# Interface edits in a nanobody against a Streptomyces DUF2750 protein

The target is a DUF2750 domain-containing protein from an unclassified Streptomyces: MPIPEESPTGFHALYWTRSDFEDGRPGRRRPILGWDESGEPLTVDEHGKRVAASSLPDFHSVVQRPRILAALPGAGWGVAWNVSPEGDQTAIAPVISWVVYSDGAVLPVADVIGGGHLQPLDLTDGDLRLIPPIDSAG

The starting nanobody, numbered sequentially along its chain, is: QVQLVESGGGLVQPGGSLRLSCAASRSITSNYAVGWYRQAPGKERESVASHHIGAIPHYADSVKGRFTISRDNAKNTVYLQMNSLKPEDTAVYYCTTINIIVDSGSWGQGTQVTVSS

The predicted pose of the binder on its target:
């Protein structure tokens, strides 16, 4: 039975794989379904049994993943990044939309990976920078 | 990515206290879940304490009431206050972060804590 990605509480447990102490590796997520009487967060295991989230291997933290509230037009913005560690080559992609989250975050969506793999971008990553529209002042 | 450097470890007697610090190379925003793991020789890593701003901090049962995780986002620093230390707290302690938007993580080199008479 697949583990549901959406969470009825709005919280998830995050987990590391044993090899994901290397930077950039994605973690695993499990929905938090509630808390027990002692306040321990509960999730489901791979068999569908309710268990303490911390009892599963490589538990890291409980997080509140913000909900997507809206997607707005890209409005002529771009995202730029460096494509060569040796050279000063810069790539740019159009921002196709801005995703608005319930925690107030507004993140651009652009095809930085290539091949049409669109995802919201974390601009706190110093490798990405926004490019404003050319004639934003008129 | 975020680089993390732990400090504040050392040798301490049972019942003593230590405060671990973890300096981040970049701003630790609300997009980051922060945590501390520990690993003793011959044992698997275990989550000790963790926190994300939208959630209540989580602690391992063995440290509840004795350890407190905190962070100062203005200083890009995560802390672990460890009180009433016991010999079983002896381990290498690792600061960790996970960016919850892109699901990427970072961890430091670790700092040794030794609790011994």
């Amino acid at each position: 039975m697949p583990i549901p990605e959406e969470s009825p509480t709005g919280f998830h447990a995050l987990y590391w794989t044993r090899s994901d102490f290397e930077d950039g590796r994605p973690g695993r997520r499990r929905p938090i379904l509630g808390w027990d009487e002692s306040g321990e967060p509960l999730t489901v295991d791979e068999h569908g049994k309710r268990v303490a989230a911390s009892s599963l291997p490589d538990f890291h933290s409980v997080v509140q993943r913000p909900r997507i509230l809206a997607a707005l037009p890209g409005a002529g913005w771009g995202v730029a990044w460096n494509v060569s560690p040796e050279g000063d080559q810069t790539a740019i992609a159009p921002v196709i939309s801005w995703v608005v989250y319930s925690d107030g975050a507004v993140l651009p969506v652009a095809d930085v990976i290539g091949g049409g793999h669109l995802q919201p971008l974390d601009l706190t990553d110093g490798d990405l920078r926004l490019i404003p529209p050319i004639d934003s002042a008129g | 990515q975020v680089q993390l450097v732990e400090s504040g470890g050392g040798l301490v007697q049972p019942g003593g206290s230590l405060r671990l610090s973890c300096a981040a190379s970049r701003s630790i925003t609300s997009n980051y879940a922060v945590g501390w793991y520990r690993q003793a020789p011959g044992k698997e890593r275990e989550s000790v304490a963790s926190h994300h701003i939208g959630a209540i901090p989580h602690y391992a049962d063995s440290v509840k009431g004795r350890f407190t995780i905190s962070r100062d986002n203005a200083k890009n620093t995560v802390y672990l206050q460890m009180n009433s230390l016991k010999p079983e707290d002896t381990a290498v302690y690792y600061c960790t972060t996970i960016n919850i938007i892109v699901d990427s993580g970072s961890w430091g080199q670790g700092t040794q804590v030794t609790v011994s008479s």

All structures and effects on binding described here come from computation rather than experiment.

## CDR2 and the target strand around His60

The first design carries Gly54→Trp in the nanobody's CDR2, where glycine only grazes target Phe11 and Gln64. It ranks lower than the starting sequence. Tryptophan rests against target Gln64, which does not explain the drop; the loop may need glycine's backbone freedom.

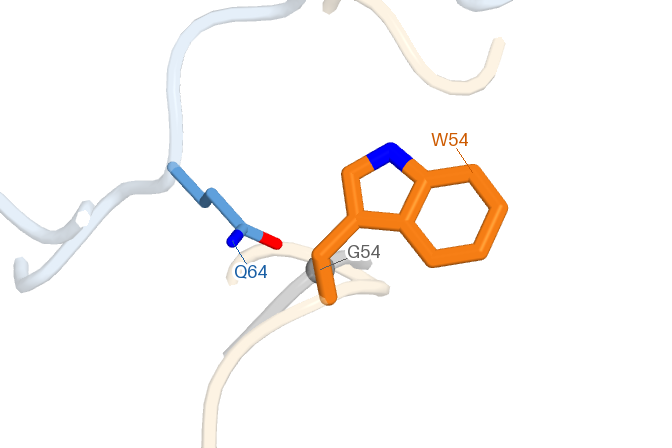
Gly54→Trp beside target Gln64, with the old residue in gray, the new one in orange and the target in blue. Dashes in these pictures mark polar contacts in a single prediction; the text follows the consensus of the predictions, so the two can differ.

Ser50→Pro replaces a CDR2 serine that hydrogen-bonds to the backbone of target His60 and lies against Ser61. The edit is expected to hurt. No reliable binding geometry emerges, plausibly because proline lacks the hydroxyl and constrains the backbone.

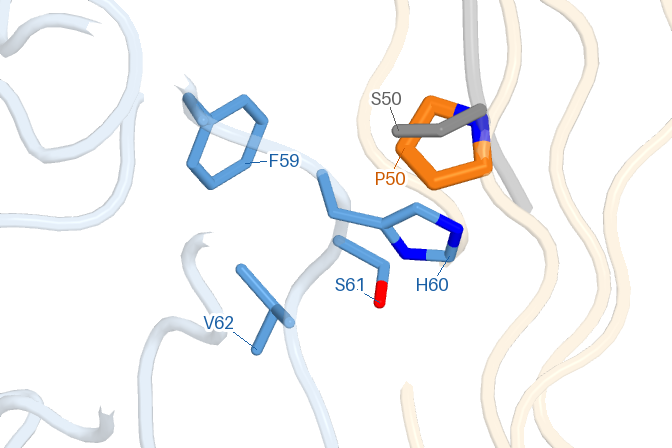
Ser50→Pro with target Phe59, His60, Ser61 and Val62.

## CDR3 and the surrounding target loops

Gly35→Tyr + Val102→Phe + Asp103→Thr spans CDR1 and CDR3. Gly35 skims target His60, and Val102 skims target Pro120 and Asp122. Binder Asp103 touches target Pro26, pairs backbones with Gly27 and forms a salt bridge with Arg29. The design ranks far lower, leaving the starting sequence as the current lead. The nanobody cannot be placed with confidence; crowding by the new rings and loss of the salt bridge are both possible causes.

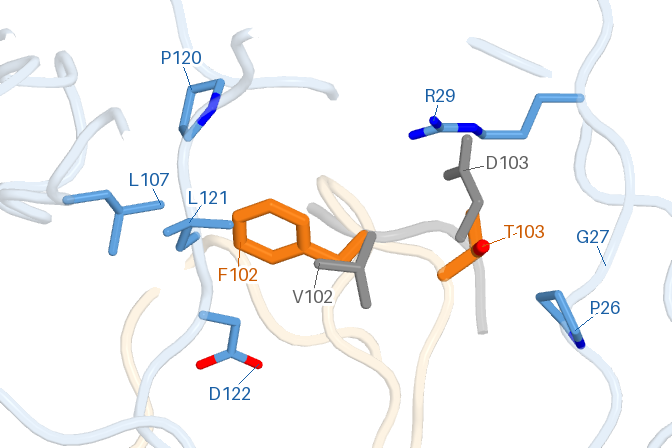
Val102→Phe and Asp103→Thr near target Pro26, Gly27, Arg29, Pro120 and Asp122.

Ile101→Tyr changes a CDR3 residue that leans on target Leu107. This design ranks higher and becomes the current lead. The tyrosine keeps that contact, adds target Arg65, Pro66 and Tyr101, and hydrogen-bonds to Arg65 through its own backbone. The ring probably covers this partly nonpolar patch more fully than isoleucine.

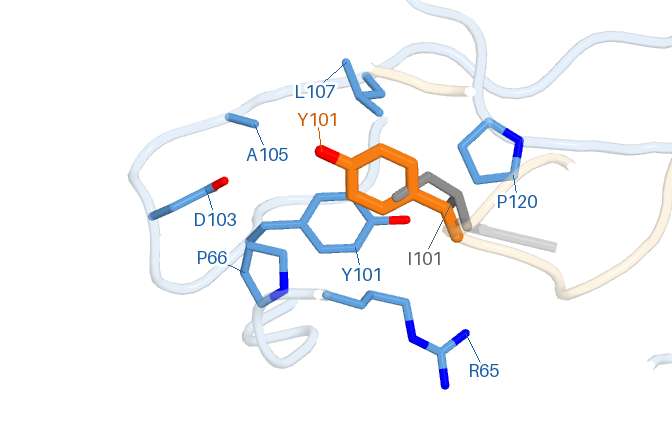
Ile101→Tyr among target Arg65, Pro66, Tyr101 and Leu107, with the old binder overlaid on the new pose.

Next comes Val102→Thr + Asp103→Met + Ser104→Tyr. Val102 contacts target Pro120, and Ser104 brushes target Trp16. Binder Asp103 now meets target Leu14 and Gly27 and forms salt bridges with Arg29 and Arg65. The combination is expected to help and is carried forward as the current lead. Thr102 sits against target Leu121 and Asp122, Met103 against Leu14, Gly27 and Arg28, and Tyr104 against Arg25, Pro26, Ile113 and Gln119. CDR1 also gains hydrogen bonds to target Asp122 and Asp125. The broader interface seems to outweigh the lost salt bridges, although no single edit can be credited.

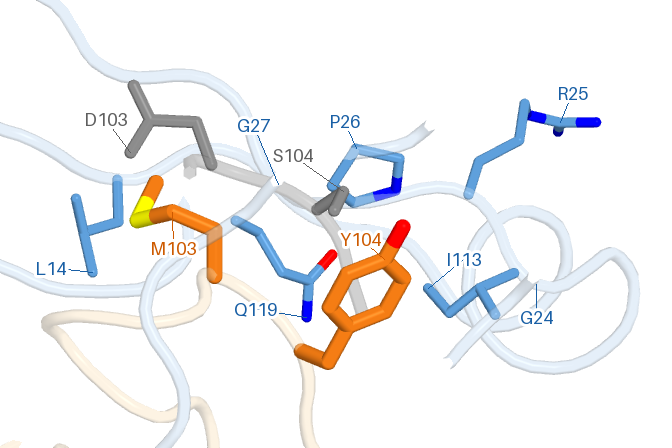
Asp103→Met and Ser104→Tyr with target Leu14, Arg25, Pro26, Gly27, Ile113 and Gln119.

Tyr101→Ile + Thr102→Val + Met103→Asp restores three starting residues. In the current lead, binder Tyr101 contacts target Pro66, Tyr101, Ala105 and Leu107 and hydrogen-bonds to target Asp103; Thr102 and Met103 sit as just described. The design ranks far lower. The salt bridges return, but position 101 loses its hydrogen bond and binder Tyr104 loses target Ile113 and Gln119. This suggests that the preceding residues help position Tyr104.

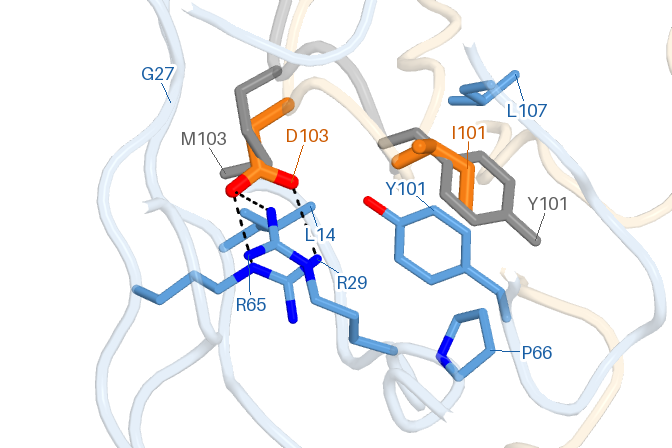
Tyr101→Ile and Met103→Asp near target Leu14, Arg29, Arg65, Pro66 and Leu107.

Thr97→Asn alters a CDR3 residue in marginal contact with target Trp16 and His60. The ranking is essentially unchanged, and the edit is not kept. Asparagine is equally peripheral, which probably explains the tolerance.

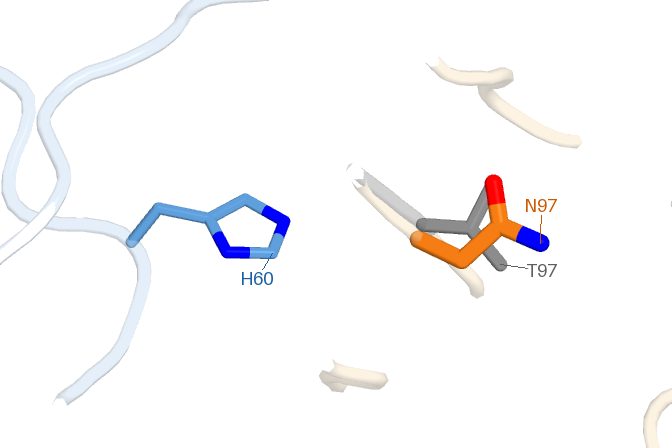
Thr97→Asn beside target His60.

## Contacts near target Val62, Val63 and the interface rim

Ala55→Phe enlarges a CDR2 side chain nestled against target Phe11 and Val62. It is expected to hurt considerably. The model finds no dependable pose, suggesting that a site suited to a methyl group cannot hold a ring.

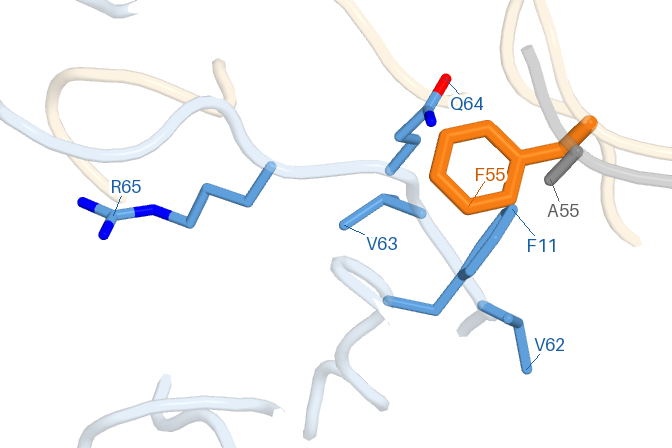
Ala55→Phe, overlaid on the earlier pose, near target Phe11, Val62 and Gln64.

Ala55→Gly + Ile100→Val + Thr102→Glu changes the same alanine and two CDR3 residues. Ile100 touches target Val63 and bonds through its backbone to Arg65, while Thr102 adjoins target Leu121 and Asp122. This design ranks far below the current lead. Its placement is uncertain. Lost nonpolar contact or repulsion between glutamate and target Asp122 could be responsible.

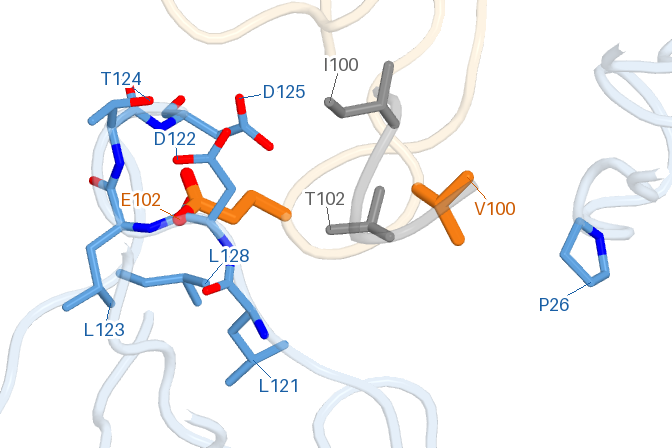
Ile100→Val and Thr102→Glu, overlaid on the earlier pose, with target Leu121, Asp122 and Asp125.

Asn31→Val + Ile100→Leu + Tyr104→Asp involves a CDR1 hydrogen bond to target Asp122, the contact with target Val63, and the ring lying across target Arg25, Pro26, Ile113 and Gln119. Together the edits are expected to hurt greatly. Leu100 preserves isoleucine's contacts, but Val31 has no stable partner and Asp104 hardly reaches target Pro26 and Gln119. Those two losses are the likelier causes.

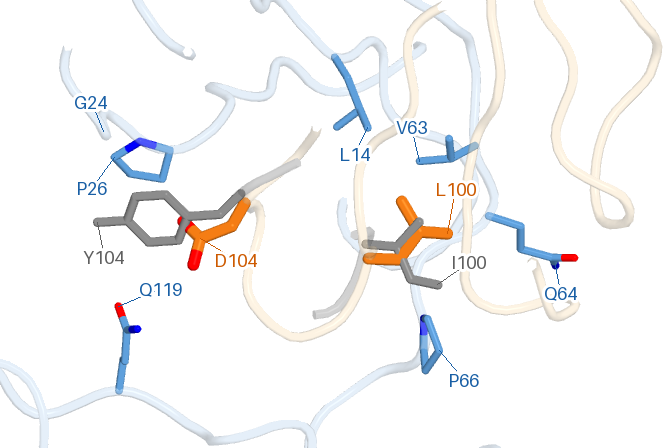
Ile100→Leu and Tyr104→Asp with target Pro26, Val63, Pro66 and Gln119.

Ser106→Asp lies at the end of CDR3, where serine lightly touches target Trp16 and Phe21. The design ranks about level with the current lead, which is retained. Aspartate contacts target Phe21 more fully, but a carboxylate presumably gains little from a nonpolar ring.

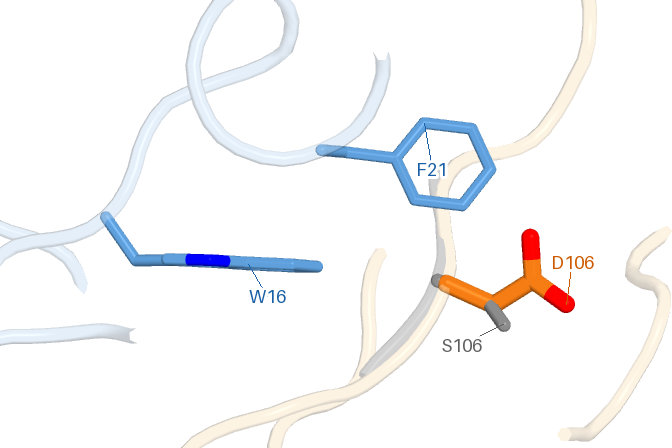
Ser106→Asp beside target Trp16 and Phe21.

Asn31→Val, now alone, replaces the CDR1 partner of target Asp122. It ranks lower. Valine again makes no lasting contact, and binder Tyr32 loses its hydrogen bond to target Asp125, while binder Arg26 trades its own for a salt bridge. Asparagine appears to help align CDR1 with this acidic loop.

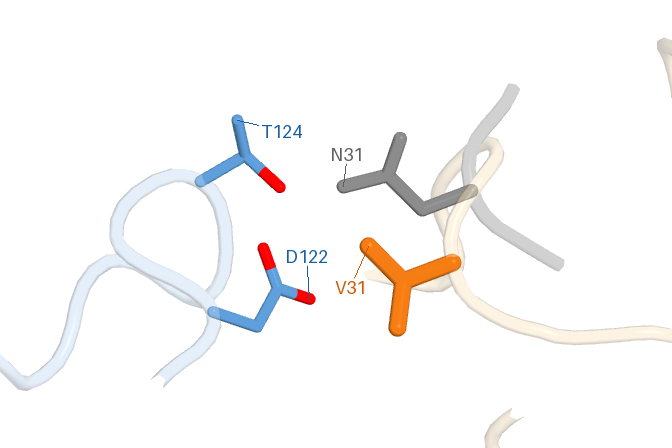
Asn31→Val near target Asp122 and Thr124.

## The target loop around Pro26

Tyr104→Arg exchanges the ring on target Arg25, Pro26, Ile113 and Gln119 for a long, charged side chain. The expected effect is neutral, and tyrosine stays. Arginine retains target Pro26 and Ile113 and hydrogen-bonds to Gln119 and the Gly24 backbone, so its reach may substitute for the ring.

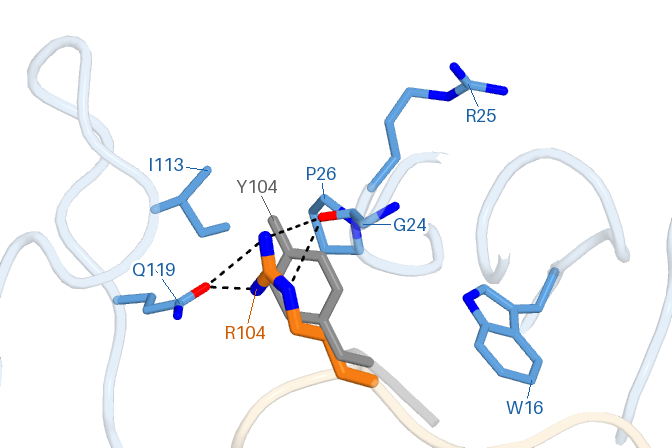
Tyr104→Arg with target Gly24, Pro26, Ile113 and Gln119.

Tyr104→Phe removes only the hydroxyl from the ring on that same patch. The design ranks about the same and is not adopted. Phenylalanine still covers target Arg25, Pro26 and Ile113, implying that the hydroxyl and the Gln119 contact matter little.

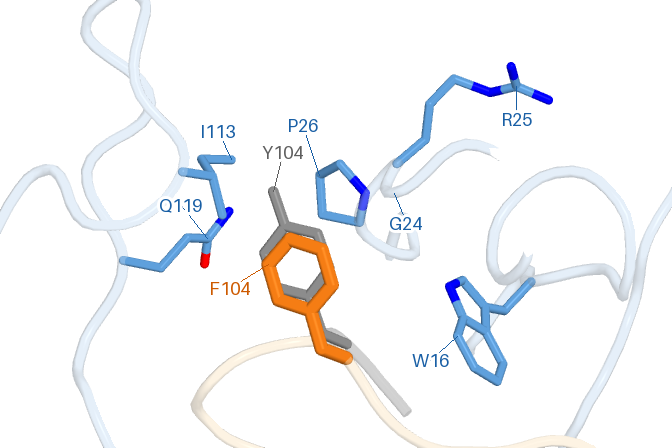
Tyr104→Phe with target Arg25, Pro26, Ile113 and Gln119.

Met103→Phe changes the residue that contacts target Leu14 and Arg28 and pairs backbones with Gly27. The ranking holds roughly steady, so methionine remains. Phenylalanine keeps target Leu14 and the backbone bond, exchanging Arg28 for Arg29 and Arg65. Either nonpolar side chain seems to fit.

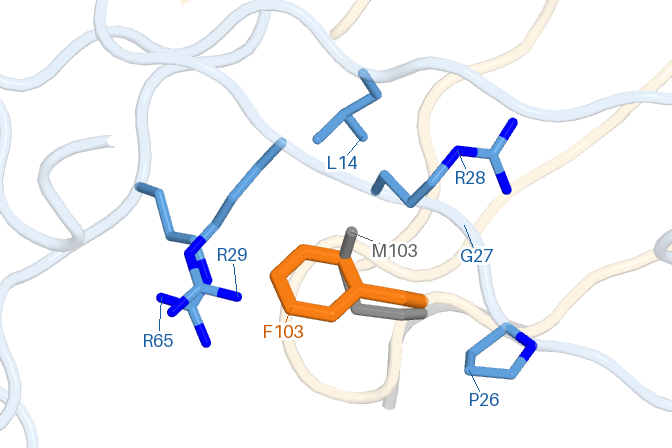
Met103→Phe among target Leu14, Gly27, Arg28, Arg29 and Arg65.

Met103→Tyr + Tyr104→Gly + Gly105→Ala alters both residues on this target loop, plus a glycine grazing target Trp16 and Phe21. The result ranks far lower. Tyr103 hydrogen-bonds to target Arg29 but loses the Gly27 backbone bond, Gly104 has no persistent contact, and Ala105 touches target Trp16. Binder Ile100 also loses its bond to target Arg65. CDR3 probably sits less securely, though the edits' separate roles are unresolved.

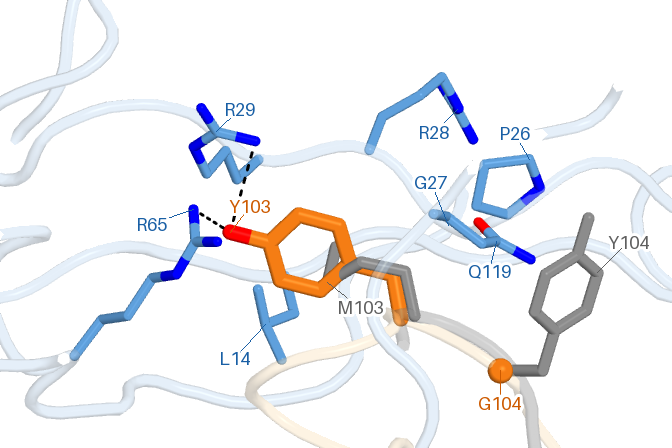
Met103→Tyr and Tyr104→Gly near target Leu14, Pro26, Gly27, Arg29 and Gln119.

## The surface around target His60

Ser50→His + Thr96→Arg + Ile98→Thr changes three binder neighbours of target His60. Ser50 bonds to its backbone, Thr96 also hydrogen-bonds to it, and Ile98 lies against it and target Leu14 and Trp16. The set is expected to hurt severely and is not kept. No trustworthy pose results, perhaps because histidine and arginine crowd the site while threonine weakens its nonpolar packing.

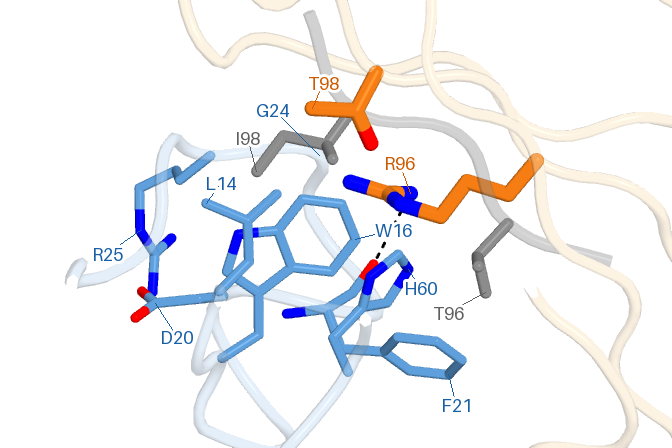
Thr96→Arg and Ile98→Thr with target Leu14, Trp16, Phe21 and His60.

## The whole interface

The best design carries Ile101→Tyr + Val102→Thr + Asp103→Met + Ser104→Tyr. It ranks far higher than the start, and its interface is predicted with moderate confidence.

Its sequence is: QVQLVESGGGLVQPGGSLRLSCAASRSITSNYAVGWYRQAPGKERESVASHHIGAIPHYADSVKGRFTISRDNAKNTVYLQMNSLKPEDTAVYYCTTINIYTMYGSWGQGTQVTVSS

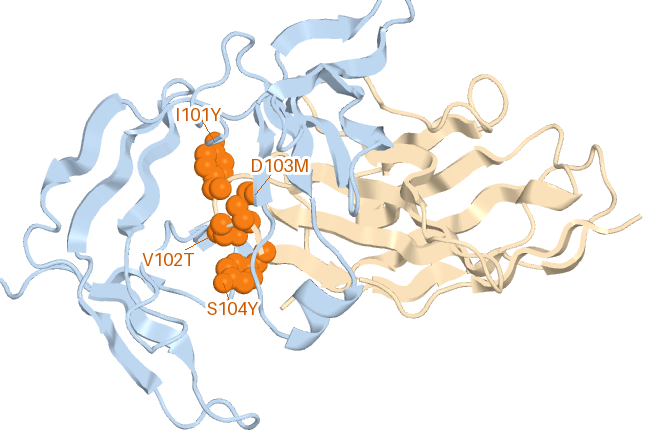
The final complex, with the target pale blue, the binder pale orange and the changed side chains as orange spheres.

The predictions favor a CDR3 that packs broadly across the target. On the binder, that means tyrosine at 101, methionine or phenylalanine at 103 with its backbone bonded to target Gly27, and a large residue such as tyrosine, phenylalanine or arginine at 104. Thr102 accompanies these, though its own contribution is not isolated. Binder positions 97 and 106 tolerate the polar replacements tried.

Elsewhere in the binder, the predictions favor a hydrogen-bonding Asn31 facing target Asp122, and small residues in CDR2: Ser50, Gly54 and Ala55. Tyr37, Thr96, Ile98, Ile100 and Trp107 also carry modelled contacts but are not tested singly. The predictions disfavor bulky rings at 54 or 55, proline at 50 and valine at 31. On evidence from combined edits only, they also disfavor a short side chain at 104, crowding around target His60, and giving up CDR3 packing to recover salt bridges.